# Mutating a nanobody against ribosomal protein eL27

The target was large ribosomal subunit protein eL27 from Candida albicans.

Target sequence: MAKFIKSGKVAIVVRGRYAGKKVVIVKPHDEGTKSHPFPHAIVAGIERAPLKVTKKMDAKKVTKRTKVKPFVKLVNYNHLMPTRYSLDVESFKSAVTSEALEEPSQREEAKKVVKKAFEEKHQAGKNKWFFQKLHF

Starting nanobody (VHH), numbered sequentially along the chain: QVQLVESGGGVVQPGRSLRLSCAASGFTVRKSFMGWYRQAPGKQRELVASIMPGDDFTNYADSVKGRFTISRDNSKNTMYLQMNSLKPEDTAVYYCAKLHRTRYGAGLYWGQGTQVTVSS

The predicted pose of the binder on its target:
Amino acid sequence: MAKFIKSGKVAIVVRGRYAGKKVVIVKPHDEGTKSHPFPHAIVAGIERAPLKVTKKMDAKKVTKRTKVKPFVKLVNYNHLMPTRYSLDVESFKSAVTSEALEEPSQREEAKKVVKKAFEEKHQAGKNKWFFQKLHF
Amino acid sequence: QVQLVESGGGVVQPGRSLRLSCAASGFTVRKSFMGWYRQAPGKQRELVASIMPGDDFTNYADSVKGRFTISRDNSKNTMYLQMNSLKPEDTAVYYCAKLHRTRYGAGLYWGQGTQVTVSS
Repeated sequence: MAKFIKSGKVAIVVRGRYAGKKVVIVKPHDEGTKSHPFPHAIVAGIERAPLKVTKKMDAKKVTKRTKVKPFVKLVNYNHLMPTRYSLDVESFKSAVTSEALEEPSQREEAKKVVKKAFEEKHQAGKNKWFFQKLHF
Repeated sequence: QVQLVESGGGVVQPGRSLRLSCAASGFTVRKSFMGWYRQAPGKQRELVASIMPGDDFTNYADSVKGRFTISRDNSKNTMYLQMNSLKPEDTAVYYCAKLHRTRYGAGLYWGQGTQVTVSS
């Protein structure tokens, strides 16, 4: 049974500042929360996509080309279009919380943890569709 | 220019079926991220079903899973929503939508909507 919005699901944002960007669902709230009483998810995404890498590049070139500009955000389910793809969120899940999004220093720390995780996945050649620009 | 025209709505009794159509022009349905949304009176528009370009991978809201089926017919450039076992809670205006590039990112093109009313 496929769940519409679940942790690890990759989706496209379809409204707002990040419209057209790819995100991964970190924490779904199907019934909402007291502060946001509507279906929403805490997501992590790519604001600016990294460059491609090859196996023959040296480590210094790989590091430079794989820089990612991440974002973290609360997104209404109606502003997400789910895809078939998934991404493992375990390495940053604990840092990306509703509480972290509301406090500036915690938000920056969450972004740093996400950035590291995304760069490691991209450097390893994982989740290729997620790191590509969306094609219309 | 992009156009989306919904049809097939109507008034039906609970338990009956309807098939909605979204006739598209100005783009290729098979190559587009598309979906069906609905909006009941006094509520926010919500995603009901979506279909990915190329591979026909589909997603459904939990409230309609097992009852609704999204599909497309490439020869007619048309997307469909087959709605079975309709309930009063399914009463809404139904919109088809297509993801499109904007100057600053992306957005959804919307059709004008078709009314579905489920009542005895």

All structures and binding outcomes described here were predicted by a model rather than measured.

## 1. Leu99Met

Leu99, in the nanobody's CDR3, lay against target Ile12, Val14 and Phe136. With methionine in its place, predicted binding was weaker, and the starting design remained the parent. Met99 reached target Met81 but left Val14, and framework Leu47 lost a backbone hydrogen bond to target Asn78. Branched leucine probably filled this hydrophobic patch better than the longer, more flexible methionine.

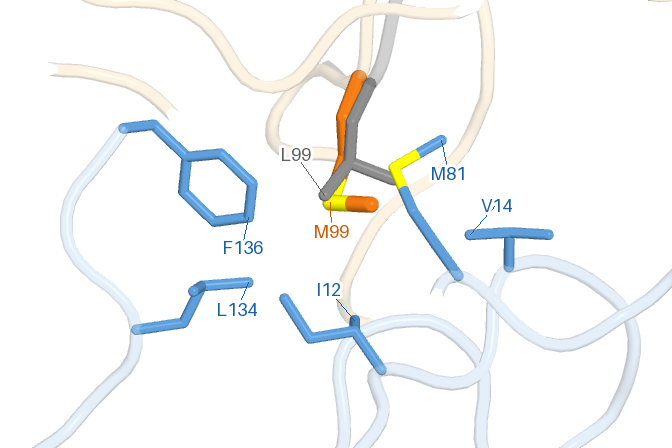
Leu99Met, with the old side chain gray, the new one orange and target residues, including Ile12, Val14 and Met81, blue. Each close-up shows one of several predicted models, with close polar atoms joined by dashes; the text counts only contacts that most of the models share.

## 2. Phe33Tyr, Met52Asp and Arg101Leu

Phe33 in CDR1 touched target Ile12, Met81 and Leu134; Met52 in CDR2 touched target Thr83, Arg84 and Tyr85; and Arg101 in CDR3 touched target Phe136. Mutating all three left the modelled interaction about the same, so the parent stayed.

Tyr33 met target Ile12, Thr83 and Trp129, Asp52 hydrogen-bonded to the backbone of target Arg84, and Leu101 added target Leu134. Binder Asn59 switched its hydrogen bond from target Pro82 to Lys9. Gains and losses may have cancelled.

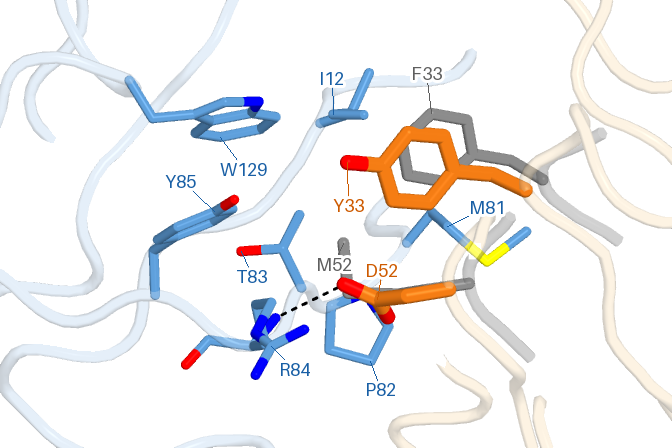
Phe33Tyr and Met52Asp beside target Ile12, Met81, Thr83, Arg84 and Trp129.

## 3. Arg101Val

Binder Arg101, which rested on target Phe136, was changed to valine. Predicted binding was essentially unchanged, and the variant was not kept. Val101 contacted target Leu134 and Phe136 and formed a main-chain hydrogen bond with the latter. However, the main-chain bond between binder Ala106 and target Ala19 disappeared, possibly offsetting the new one.

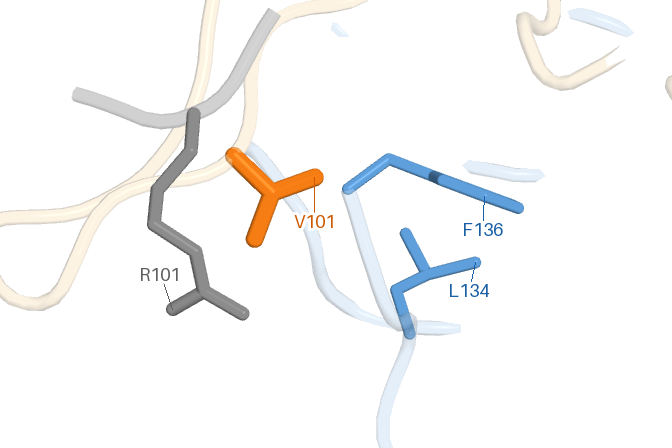
Arg101Val beside target Leu134 and Phe136.

## 4. Arg101Val and Gly105Leu

This variant combined the same mutation with one at CDR3 Gly105, which only grazed target Ala19 and Phe136. It was expected to be a slightly stronger binder and became the parent.

Val101 made the contacts seen in variant 3 and also reached target Gly20, while binder Phe33 gained target Thr83 and Phe136. Leu105 found no stable partner. Since valine alone had been neutral, leucine may have acted indirectly on the loop's shape, but the contacts did not settle this.

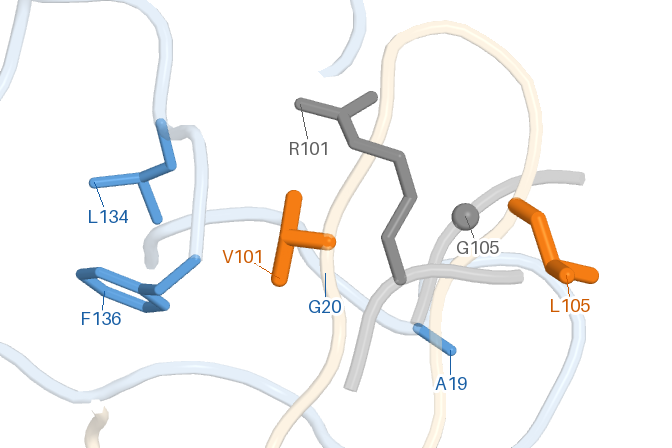
Arg101Val and Gly105Leu with target Ala19, Gly20, Leu134 and Phe136.

## 5. Leu99Ile

In the new parent, binder Leu99 sat among target Ile12, Val14, Met81 and Phe136. The modelled interaction got weaker with isoleucine, so leucine was retained. Ile99 lost target Phe136, and binder Val101 lost both its packing and its hydrogen bond to that residue. Moving the side-chain branch closer to the backbone apparently disturbed how CDR3 met the target's C-terminus.

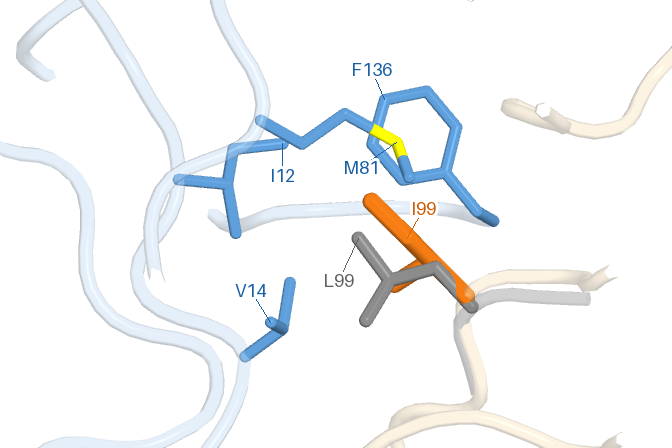
Leu99Ile among target Ile12, Val14, Met81 and Phe136.

## 6. His100Val and Ala106Gly

Within CDR3, His100 made marginal contact with target Phe136, and Ala106 rested on target Ala19. The pair of mutations was expected neither to help nor to hurt and was set aside. Val100 remained peripheral, and Gly106 only brushed target Ala19 and Gly20. Neither made a firm contact, which may explain the lack of effect.

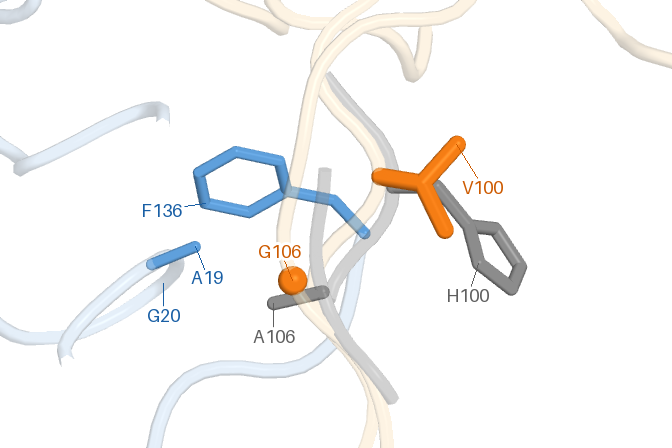
His100Val and Ala106Gly near target Ala19, Gly20 and Phe136.

## 7. Phe33Tyr

Tyrosine was now tested alone at binder Phe33, whose ring touched target Ile12, Met81, Thr83 and Phe136. This mutation was expected to hurt, and the parent stood. Tyr33 exchanged target Thr83 and Phe136 for Leu134, while binder Leu99 lost target Met81 and Phe136. The added hydroxyl probably fitted poorly in this largely nonpolar cluster, a cost that the other mutations or the different parent could have masked in variant 2.

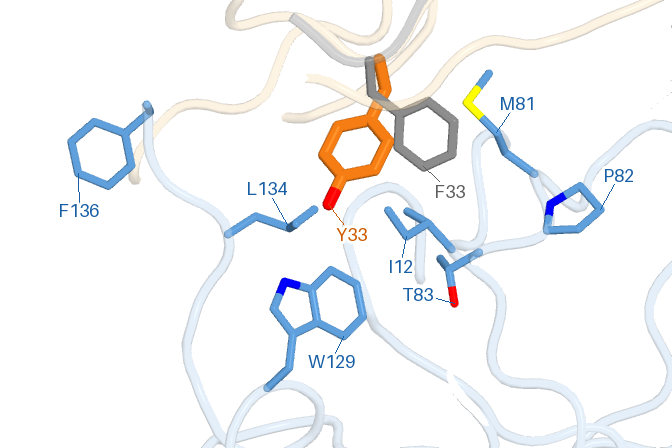
Phe33Tyr with target Ile12, Met81, Thr83, Leu134 and Phe136.

## 8. Gly35Val and Leu99Phe

Two binder residues were enlarged: CDR1 Gly35, which scarcely reached target Met81, and Leu99, on the patch around target Ile12 and Val14. Predicted binding was far weaker, and both mutations were discarded.

Val35 contacted target Met81, while Phe99 traded that residue for target Gly20. Binder Phe33, Met52 and Leu108 lost target Thr83, Arg84 and Val14, respectively. The extra bulk may have pushed neighbouring residues away, although neither mutation could be blamed individually.

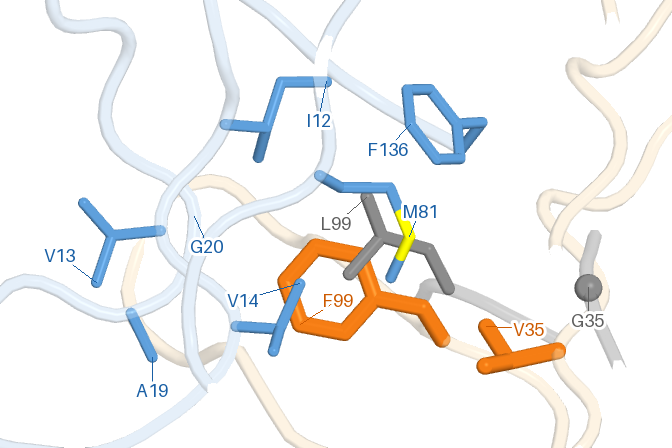
Gly35Val and Leu99Phe with target Ile12, Val14, Gly20, Met81 and Phe136.

## 9. Pro53Met

Pro53 in CDR2 leaned on target Phe136. Methionine made no appreciable difference to predicted binding, so proline stayed. Met53 touched the same ring, suggesting that either nonpolar side chain could supply this contact.

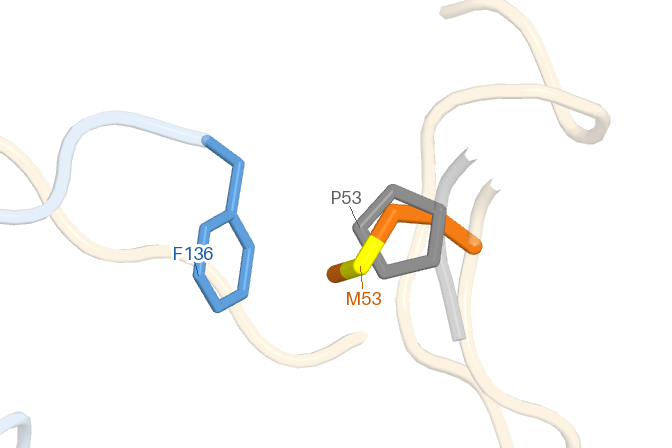
Pro53Met beside target Phe136.

## 10. Phe57Tyr, Leu105Gly and Ala106Gly

Phe57 in CDR2 lay on target Thr83 and Arg84. In CDR3, Leu105 had no lasting contact and Ala106 touched target Ala19. With all three mutated, the modelled interaction got stronger, and this variant became the parent.

Tyr57 preserved the ring's contacts and added a hydrogen bond to target Lys9, as its hydroxyl would allow. Gly106 formed a main-chain hydrogen bond with target Gly16. That bond had been absent in variant 6, where Leu105 preceded it, so consecutive glycines may have let CDR3 bend toward the target loop. This variant alone could not apportion the gain.

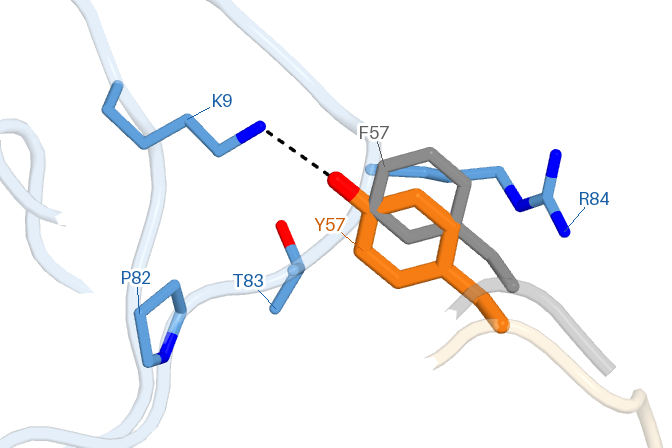
Phe57Tyr with target Lys9, Pro82, Thr83 and Arg84.

## 11. Tyr57Gln, Gly105Glu and Gly106Val

Binder Tyr57 and Gly106 were hydrogen-bonded to target Lys9 and Gly16, respectively, while Gly105 skimmed target Gly16, Arg17 and Ala19. The variant replacing all three was expected to be a far weaker binder and was dropped. It could not be placed reliably on the target, so its contacts offered no explanation. Losing the aromatic ring and restricting the glycine segment were both plausible causes.

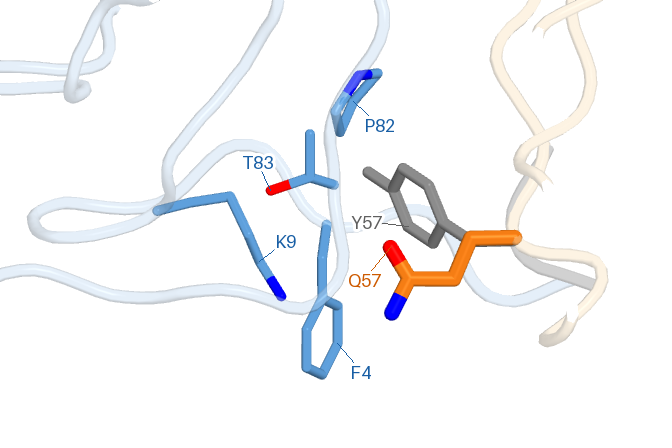
Tyr57Gln, with the parent superimposed on the new pose, near target Phe4, Lys9, Pro82 and Thr83.

## 12. Gly106Ala

Binder Gly106, whose main chain bonded to target Gly16, was returned to alanine. Predicted binding weakened, and glycine was kept. Ala106 rested on target Ala19 without that bond, and the nanobody shifted, separating framework Arg45 from target Asn78 and Leu47 from target Phe4. This single mutation showed that glycine mattered in this parent, probably because even a methyl group hindered the backbone's approach.

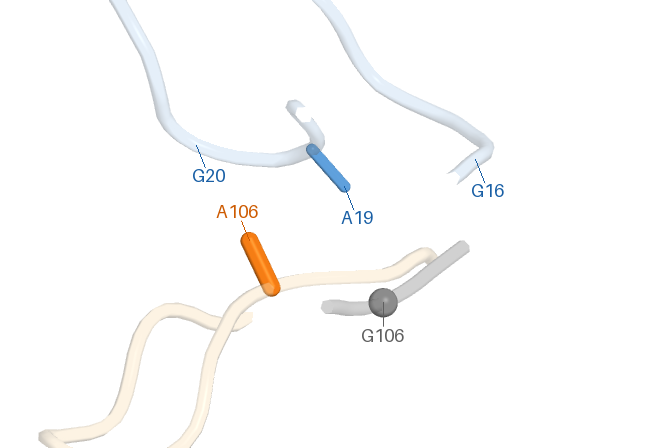
Gly106Ala beside target Gly16, Ala19 and Gly20.

## 13. Ser50Leu, Met52Arg and Gly106Val

In CDR2, Ser50 touched target Met81 and Met52 touched target Thr83, while CDR3 Gly106 held its bond to target Gly16. The three larger side chains made the modelled interaction far weaker, leaving the parent in place. No trustworthy pose emerged. Val106 was a suspect, given variants 11 and 12, but crowding by Leu50 or repulsion between binder Arg52 and target Arg84 could also have contributed.

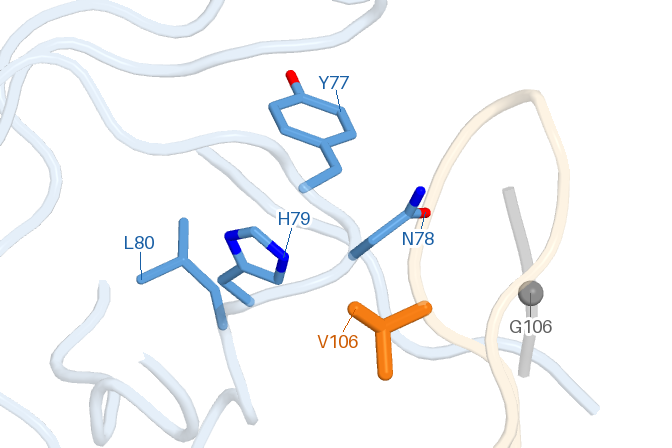
Gly106Val, with the parent superimposed on the new pose, near target Tyr77, Asn78, His79 and Leu80.

## 14. Phe33Pro

Binder Phe33 now contacted target Ile12, Leu134 and Phe136. Its replacement by proline was expected to help and was carried forward. Pro33 kept only target Phe136, but in CDR2, Met52, Pro53 and Tyr57 gained target Met81, Phe136 and Pro82, respectively. Binder Val101 no longer packed against target Phe136. A compact, rigid residue may have let CDR2 settle closer than either aromatic ring allowed.

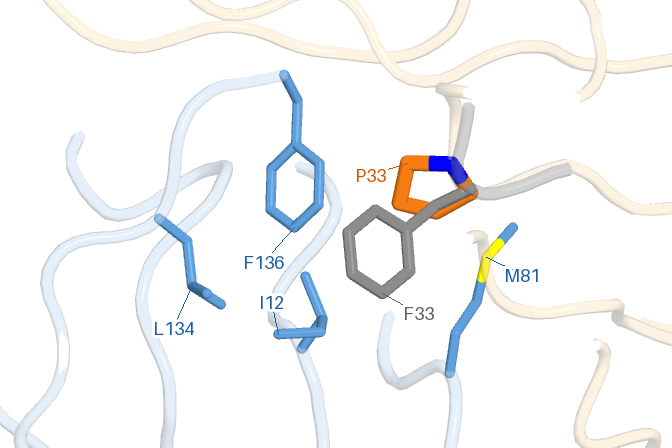
Phe33Pro with target Ile12, Met81, Leu134 and Phe136.

## The final design and what the predictions favored

Variant 14 was the best design, differing from the start by Phe33Pro, Phe57Tyr, Arg101Val and Ala106Gly. Its predicted binding was far stronger than that of the starting nanobody, and its interface was modelled with confidence.

Final sequence: QVQLVESGGGVVQPGRSLRLSCAASGFTVRKSPMGWYRQAPGKQRELVASIMPGDDYTNYADSVKGRFTISRDNSKNTMYLQMNSLKPEDTAVYYCAKLHVTRYGGGLYWGQGTQVTVSS

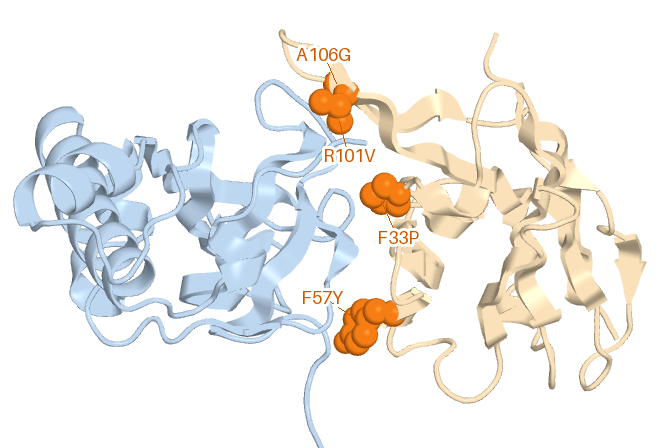
The final complex, with the target pale blue, the binder pale orange and side chains that differ from the start as orange spheres.

The predictions favored closely fitting nonpolar side chains over the target surface formed by Ile12, Val14, Met81 and Phe136. Binder Leu99 and Leu108 covered target Val14, Pro33 and Pro53 met target Phe136, and Met52 joined Tyr37 and Ser50 around target Met81. Binder position 101 tolerated different side chains, as did position 53.

Polar contacts completed the interface. Binder Tyr57 combined ring packing with a hydrogen bond to target Lys9, acidic Asp55 formed a salt bridge with target Arg84, and Asn59 lay against target Phe4 and Pro82. Framework Tyr37, Arg45 and Leu47 hydrogen-bonded to target Asn78. Glycine at binder position 106, preceded by another glycine, supplied the backbone bond to target Gly16.

The predictions disfavored replacing binder Leu99, even with similar residues, putting tyrosine at position 33, or adding a side chain at 106 once that bond had formed. Extra bulk at 35 or 50, arginine at 52, glutamine at 57 and glutamate at 105 also warranted caution, although each was tested only alongside other mutations.